Side-chain changes in a nanobody designed against a Bacillota cupin

The target is a cupin from Bacillota, or possibly one domain of it: MVPLDREGGVFCQTYISDEVLPEAVIPGRKGDHTLCSAILYLISGACFSRMHRLPTEEIFHFYLGDPVEMLQLYPDGTGKVVRMGQDILHGEELQLTVPRGTWQGTRLVPGGQWALLGTSMAPGMEFHDYEDGDQELLIKQYPQFRDLLEHLAGGPIYES

The starting binder is a nanobody of 118 residues: QVKLEESGGGLVQAGGSLRLSCAASGSTSSLLAMGWFRQAPGKEREFVADINFIKDRAYYADSVKGRFTIYRDNYKNTVYLQMNSLKPEDTAVYYCNAFDGSRERKYWGQGTQVTVSS

Numbering is sequential along each chain, without an antibody scheme. All structures and outcomes here are computed, and none has been tested experimentally.

The site consists mostly of loops, with some strand residues and a helical stretch carrying target F127 and H128. All three binder loops (CDR1 to CDR3) touch F127, while CDR2 and the framework meet H128. Each design is compared with the parent, the best design so far.

1. The change is S to M at position 102, in CDR3, where serine only grazes target G8. The complex is predicted to form less readily, so the parent stays. Methionine merely brushes G9, and probably finds nowhere to bury its nonpolar side chain.

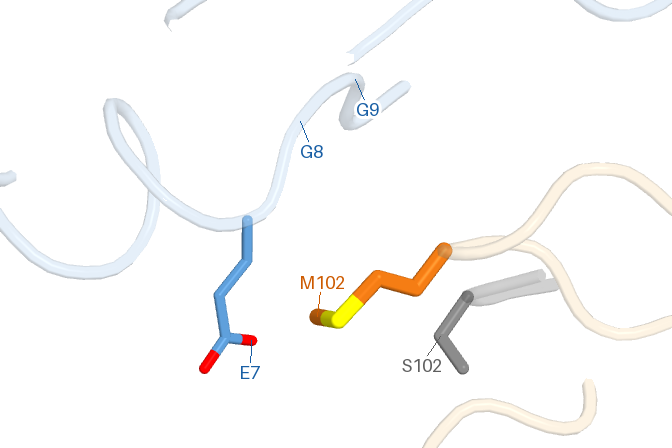
S to M at position 102 beside target E7, G8 and G9, with the old side chain gray, the new one orange and target residues blue. These views use one predicted model apiece and draw its polar contacts as dashes; a bond that most other predictions lack is treated as absent in the text.

2. The change is E to D at position 104, in CDR3. Glutamate rests against target Y41 and hydrogen-bonds to it, while its backbone bonds to Y130. The result is a looser predicted binder and is discarded. Aspartate bonds to S49 and Y130 but loses Y41, and binder K55 loses its salt bridge to target E126. The shorter side chain may lack the reach this position needs.

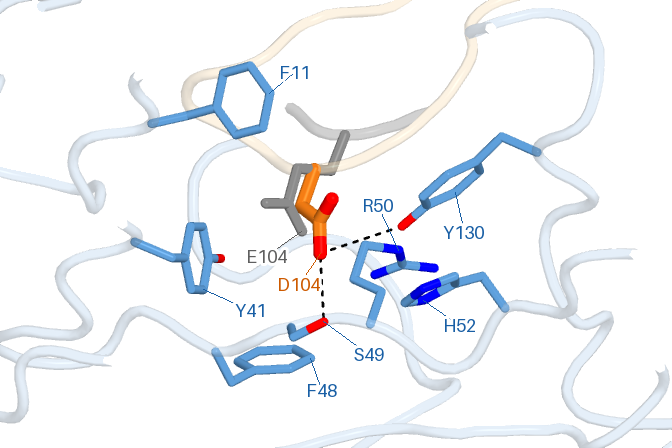
E to D at position 104, with target Y41, S49 and Y130.

3. The change is K to G at position 106, in CDR3. Lysine lies against target Y130 and hydrogen-bonds to the backbone of F127, H128 and Y130. In predicted binding this design is inferior, and the parent stays. Glycine keeps only a main-chain bond to D132, suggesting that lysine's long, amine-tipped side chain is a useful anchor.

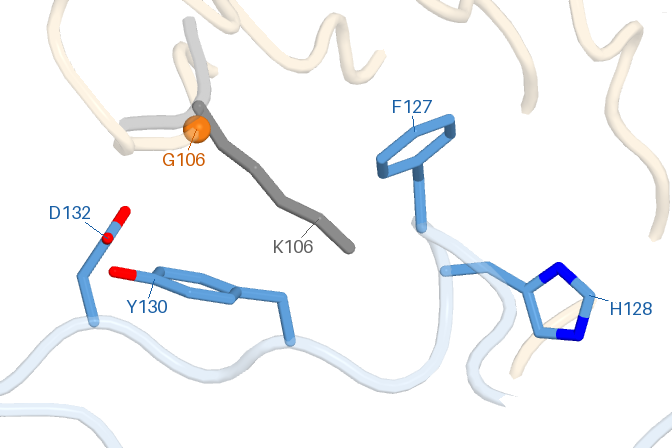
K to G at position 106, with target F127, H128, Y130 and D132.

4. The change is D to E at position 50, in CDR2, where aspartate touches and hydrogen-bonds to target H128. The binder is expected to grip more tightly and becomes the parent. Glutamate keeps those contacts, bonds to the H128 backbone too, and meets F127. Its extra reach apparently outweighs approaching the like charge of E126.

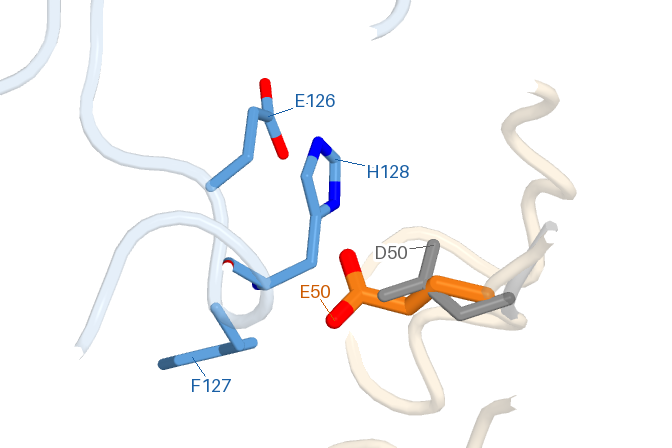
D to E at position 50, with target E126, F127 and H128.

5. The change is E to M at position 104, replacing the glutamate bonded to target Y41. In the model, the binder appears to bind just as tightly, and glutamate is retained. Methionine loses Y41 but settles against F11 and keeps the backbone bond to Y130. Given the aspartate result, length may matter more here than charge.

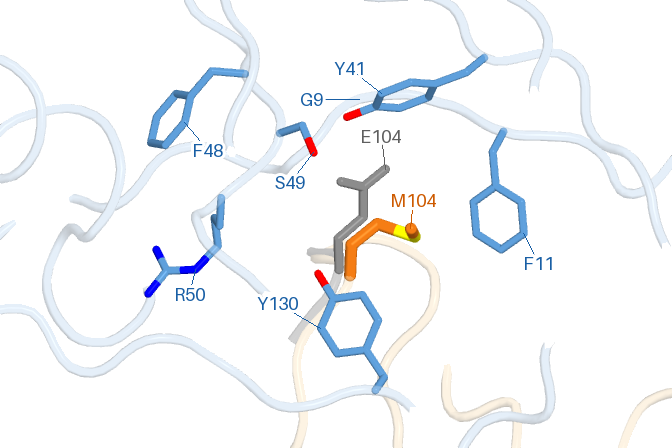
E to M at position 104, with target F11, Y41 and Y130.

6. The change is S to D at position 102, where serine now shares a main-chain hydrogen bond with target G8. Predicted binding improves, and this design becomes the parent. Aspartate forms a salt bridge with R6 and main-chain bonds with E7 and G8, while binder E104 gains contacts with target G8 and G9. A charge pair unavailable to serine or methionine probably secures the two loops together.

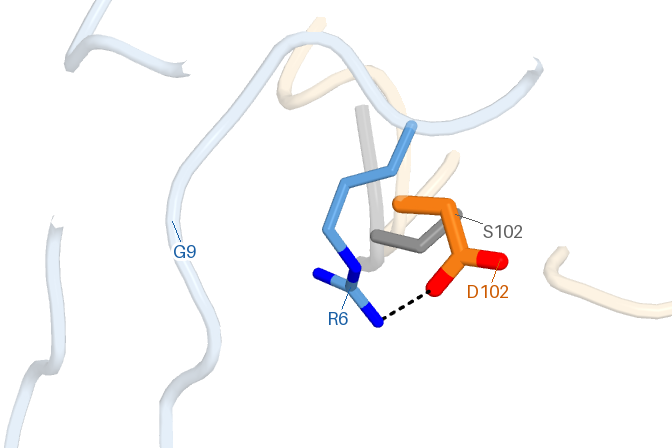
S to D at position 102, with target R6 and G9.

7. The change is R to D at position 105, in CDR3, where arginine sits near the like-charged target R50. The complex is predicted to form far less readily, and the change is dropped. Aspartate does pair with R50, but it approaches the acidic D132, and binder D102 loses its hold on target R6 and E7. Fixing one charge mismatch seems to create another and unsettle the loop.

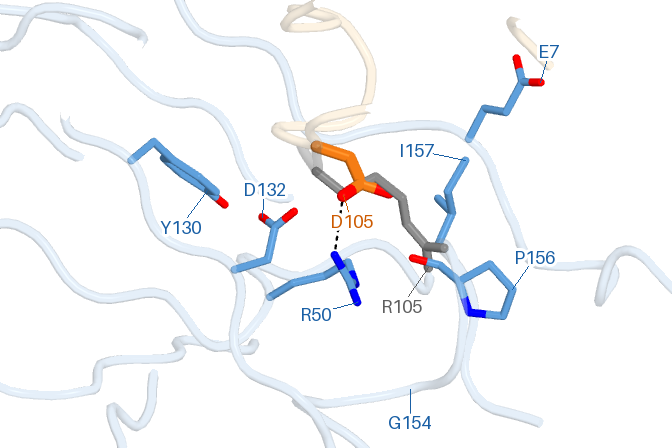
R to D at position 105, with target R50, D132 and P156.

8. The change is Y to N at position 59, in CDR2, where tyrosine leans on and hydrogen-bonds to target E126. The result is a tighter predicted binder and the new parent. Asparagine leaves E126 to touch G31 and bond to the D32 backbone, while binder K106 gains contact with target H128. Removing the rigid ring may let the surfaces fit better.

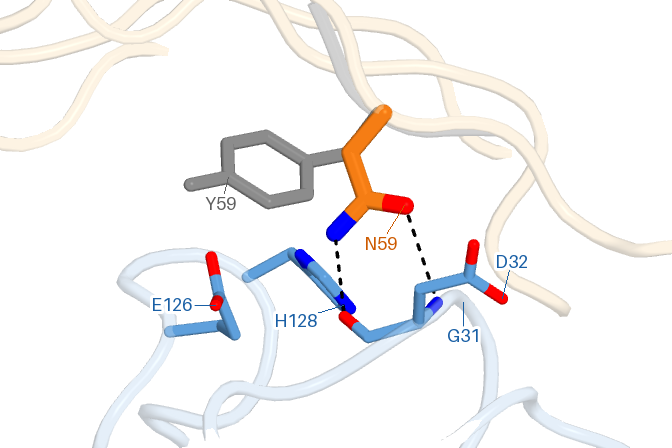
Y to N at position 59, with target G31, D32, E126 and H128.

9. The change is Y to F at position 107, a CDR3 residue without lasting target contact. Predicted binding is on par with the parent, which stays. Phenylalanine makes no lasting contact either, so the hydroxyl seems dispensable.

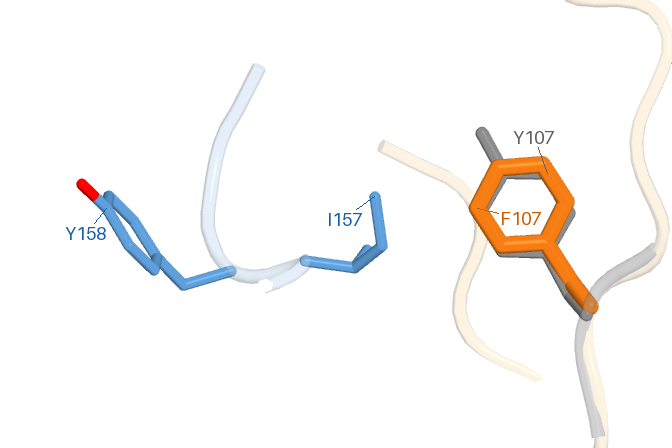
Y to F at position 107, with target I157 and Y158.

10. The change is G to Y at position 101, in CDR3, where glycine scarcely reaches target F11. The binder is expected to grip more loosely, so glycine stays. Tyrosine lies against L4, R6 and F11, but binder D102 loses its main-chain bonds to target E7 and G8. The ring probably displaces a loop pairing worth more than the added packing.

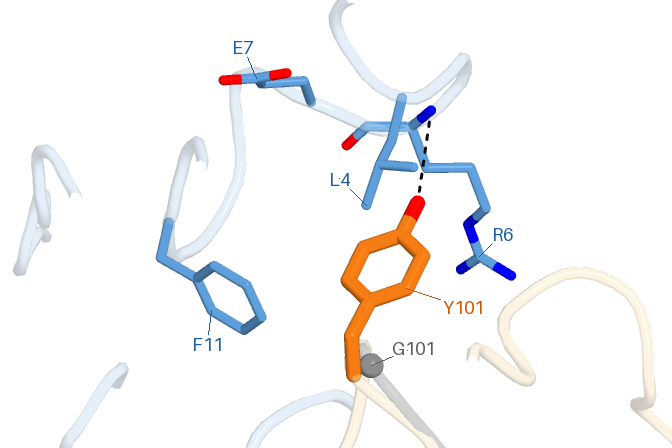
G to Y at position 101, with target L4, R6, E7 and F11.

11. The change is N to R at position 59, where asparagine contacts target G31 and the D32 backbone. The modelled binder appears to bind just as tightly, and asparagine is kept. Arginine preserves the D32 bond and adds a salt bridge with E126, whose benefit may be offset by the cost of ordering a flexible side chain.

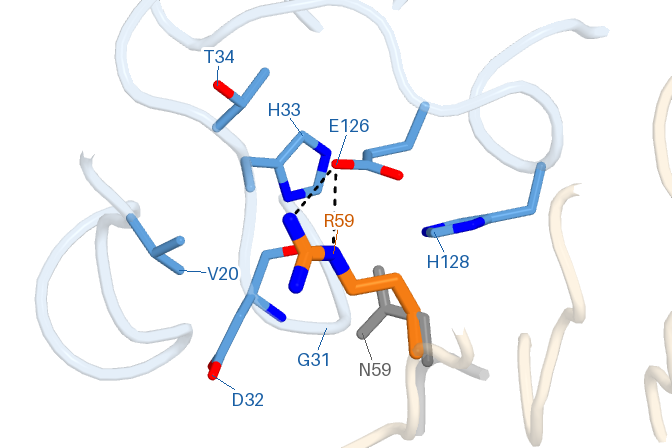
N to R at position 59, with target G31, D32 and E126.

12. The change is N to I at position 59, again replacing the partner of target G31 and D32. Predicted binding holds steady, leaving the parent in place. Isoleucine trades the hydrogen bond for packing against G31, E126 and H128. With three dissimilar residues performing alike, the earlier gain plausibly owes more to removing tyrosine than to any particular bond.

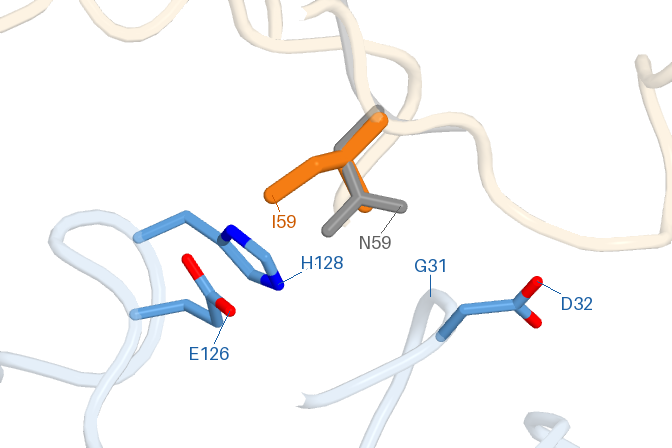
N to I at position 59, with target G31, E126 and H128.

13. The change is E to F at position 50, where glutamate touches target F127 and hydrogen-bonds to H128. The complex is predicted to form less readily, so glutamate stays. Phenylalanine touches both residues but cannot make those bonds, and binder D102 loses its main-chain pairing with target E7 and G8. Packing alone seems insufficient beside H128.

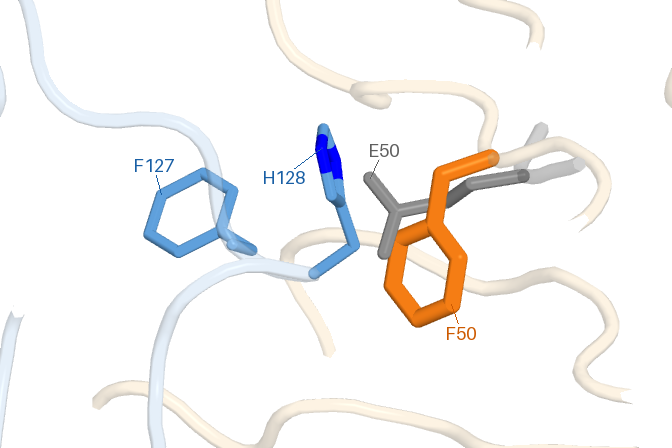
E to F at position 50, with target F127 and H128.

14. The change is Y to R at position 107, where tyrosine has no persistent target partner. The result is predicted to be as tight a binder as the parent and is not adopted. Arginine finds no partner either. Binder K106 loses backbone bonds to target H128 and Y130, and the contacts do not explain why this costs so little.

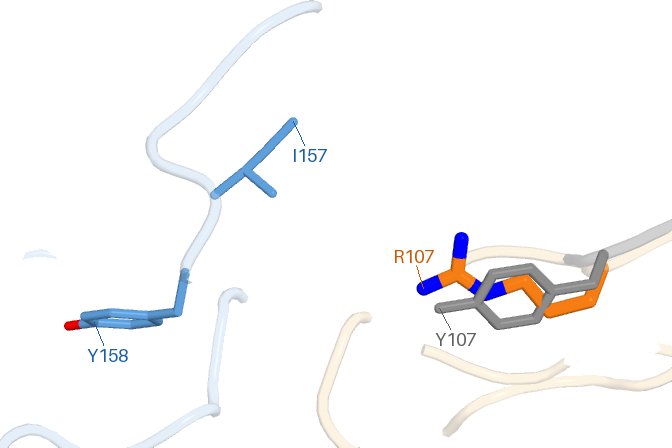
Y to R at position 107, with target I157 and Y158.

15. The change is A to V at position 33, in CDR1, where alanine rests on target F127. Predicted binding is on par with the parent, and alanine remains. Valine also touches F127, but binder L32, E50 and N52 lose contact with it, so the extra bulk probably just redistributes the packing.

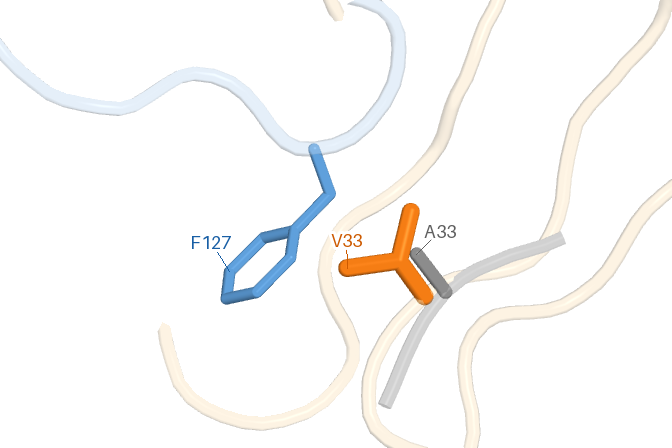
A to V at position 33, with target F127.

The best design carries D to E at position 50, Y to N at position 59 and S to D at position 102. Its interface is modelled with confidence, and its predicted binding is far better than that of the starting binder.

Its sequence is: QVKLEESGGGLVQAGGSLRLSCAASGSTSSLLAMGWFRQAPGKEREFVAEINFIKDRANYADSVKGRFTIYRDNYKNTVYLQMNSLKPEDTAVYYCNAFDGDRERKYWGQGTQVTVSS

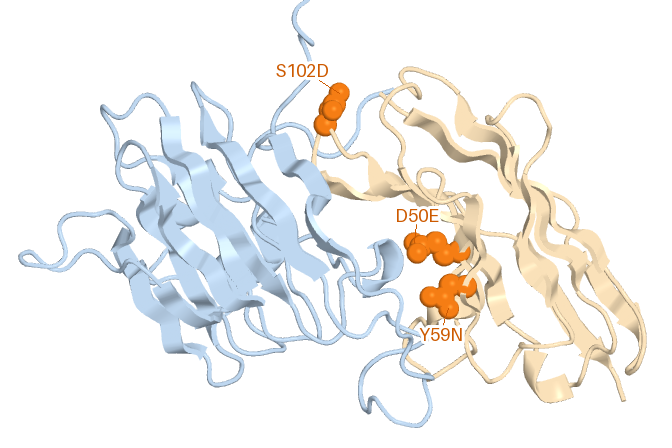
The whole final complex, with the target pale blue, the binder pale orange and side chains that differ from the start as orange spheres.

For this target, the predictions favor a binder that encloses F127 and H128 while holding the loop from R6 to G9. Binder L32, A33, N52, I54 and F99 surround target F127, and F37 and F47 meet H128, although of these only position 33 is varied here. The preferred polar anchors are glutamate at 50 for target H128, lysine at 106 for the neighboring backbone, and aspartate at 102 for target R6. Position 104 suits a long side chain, either glutamate or methionine. Position 59 accepts asparagine, arginine or isoleucine, and position 107 tolerates both replacements tried.

The predictions disfavor aromatic rings at 50, 59 and 101, methionine at 102, shortening at 104 or 106, and especially aspartate at 105. A new salt bridge or extra packing is expected to be a poor trade when it loosens the hold of CDR3 on target R6 to G8.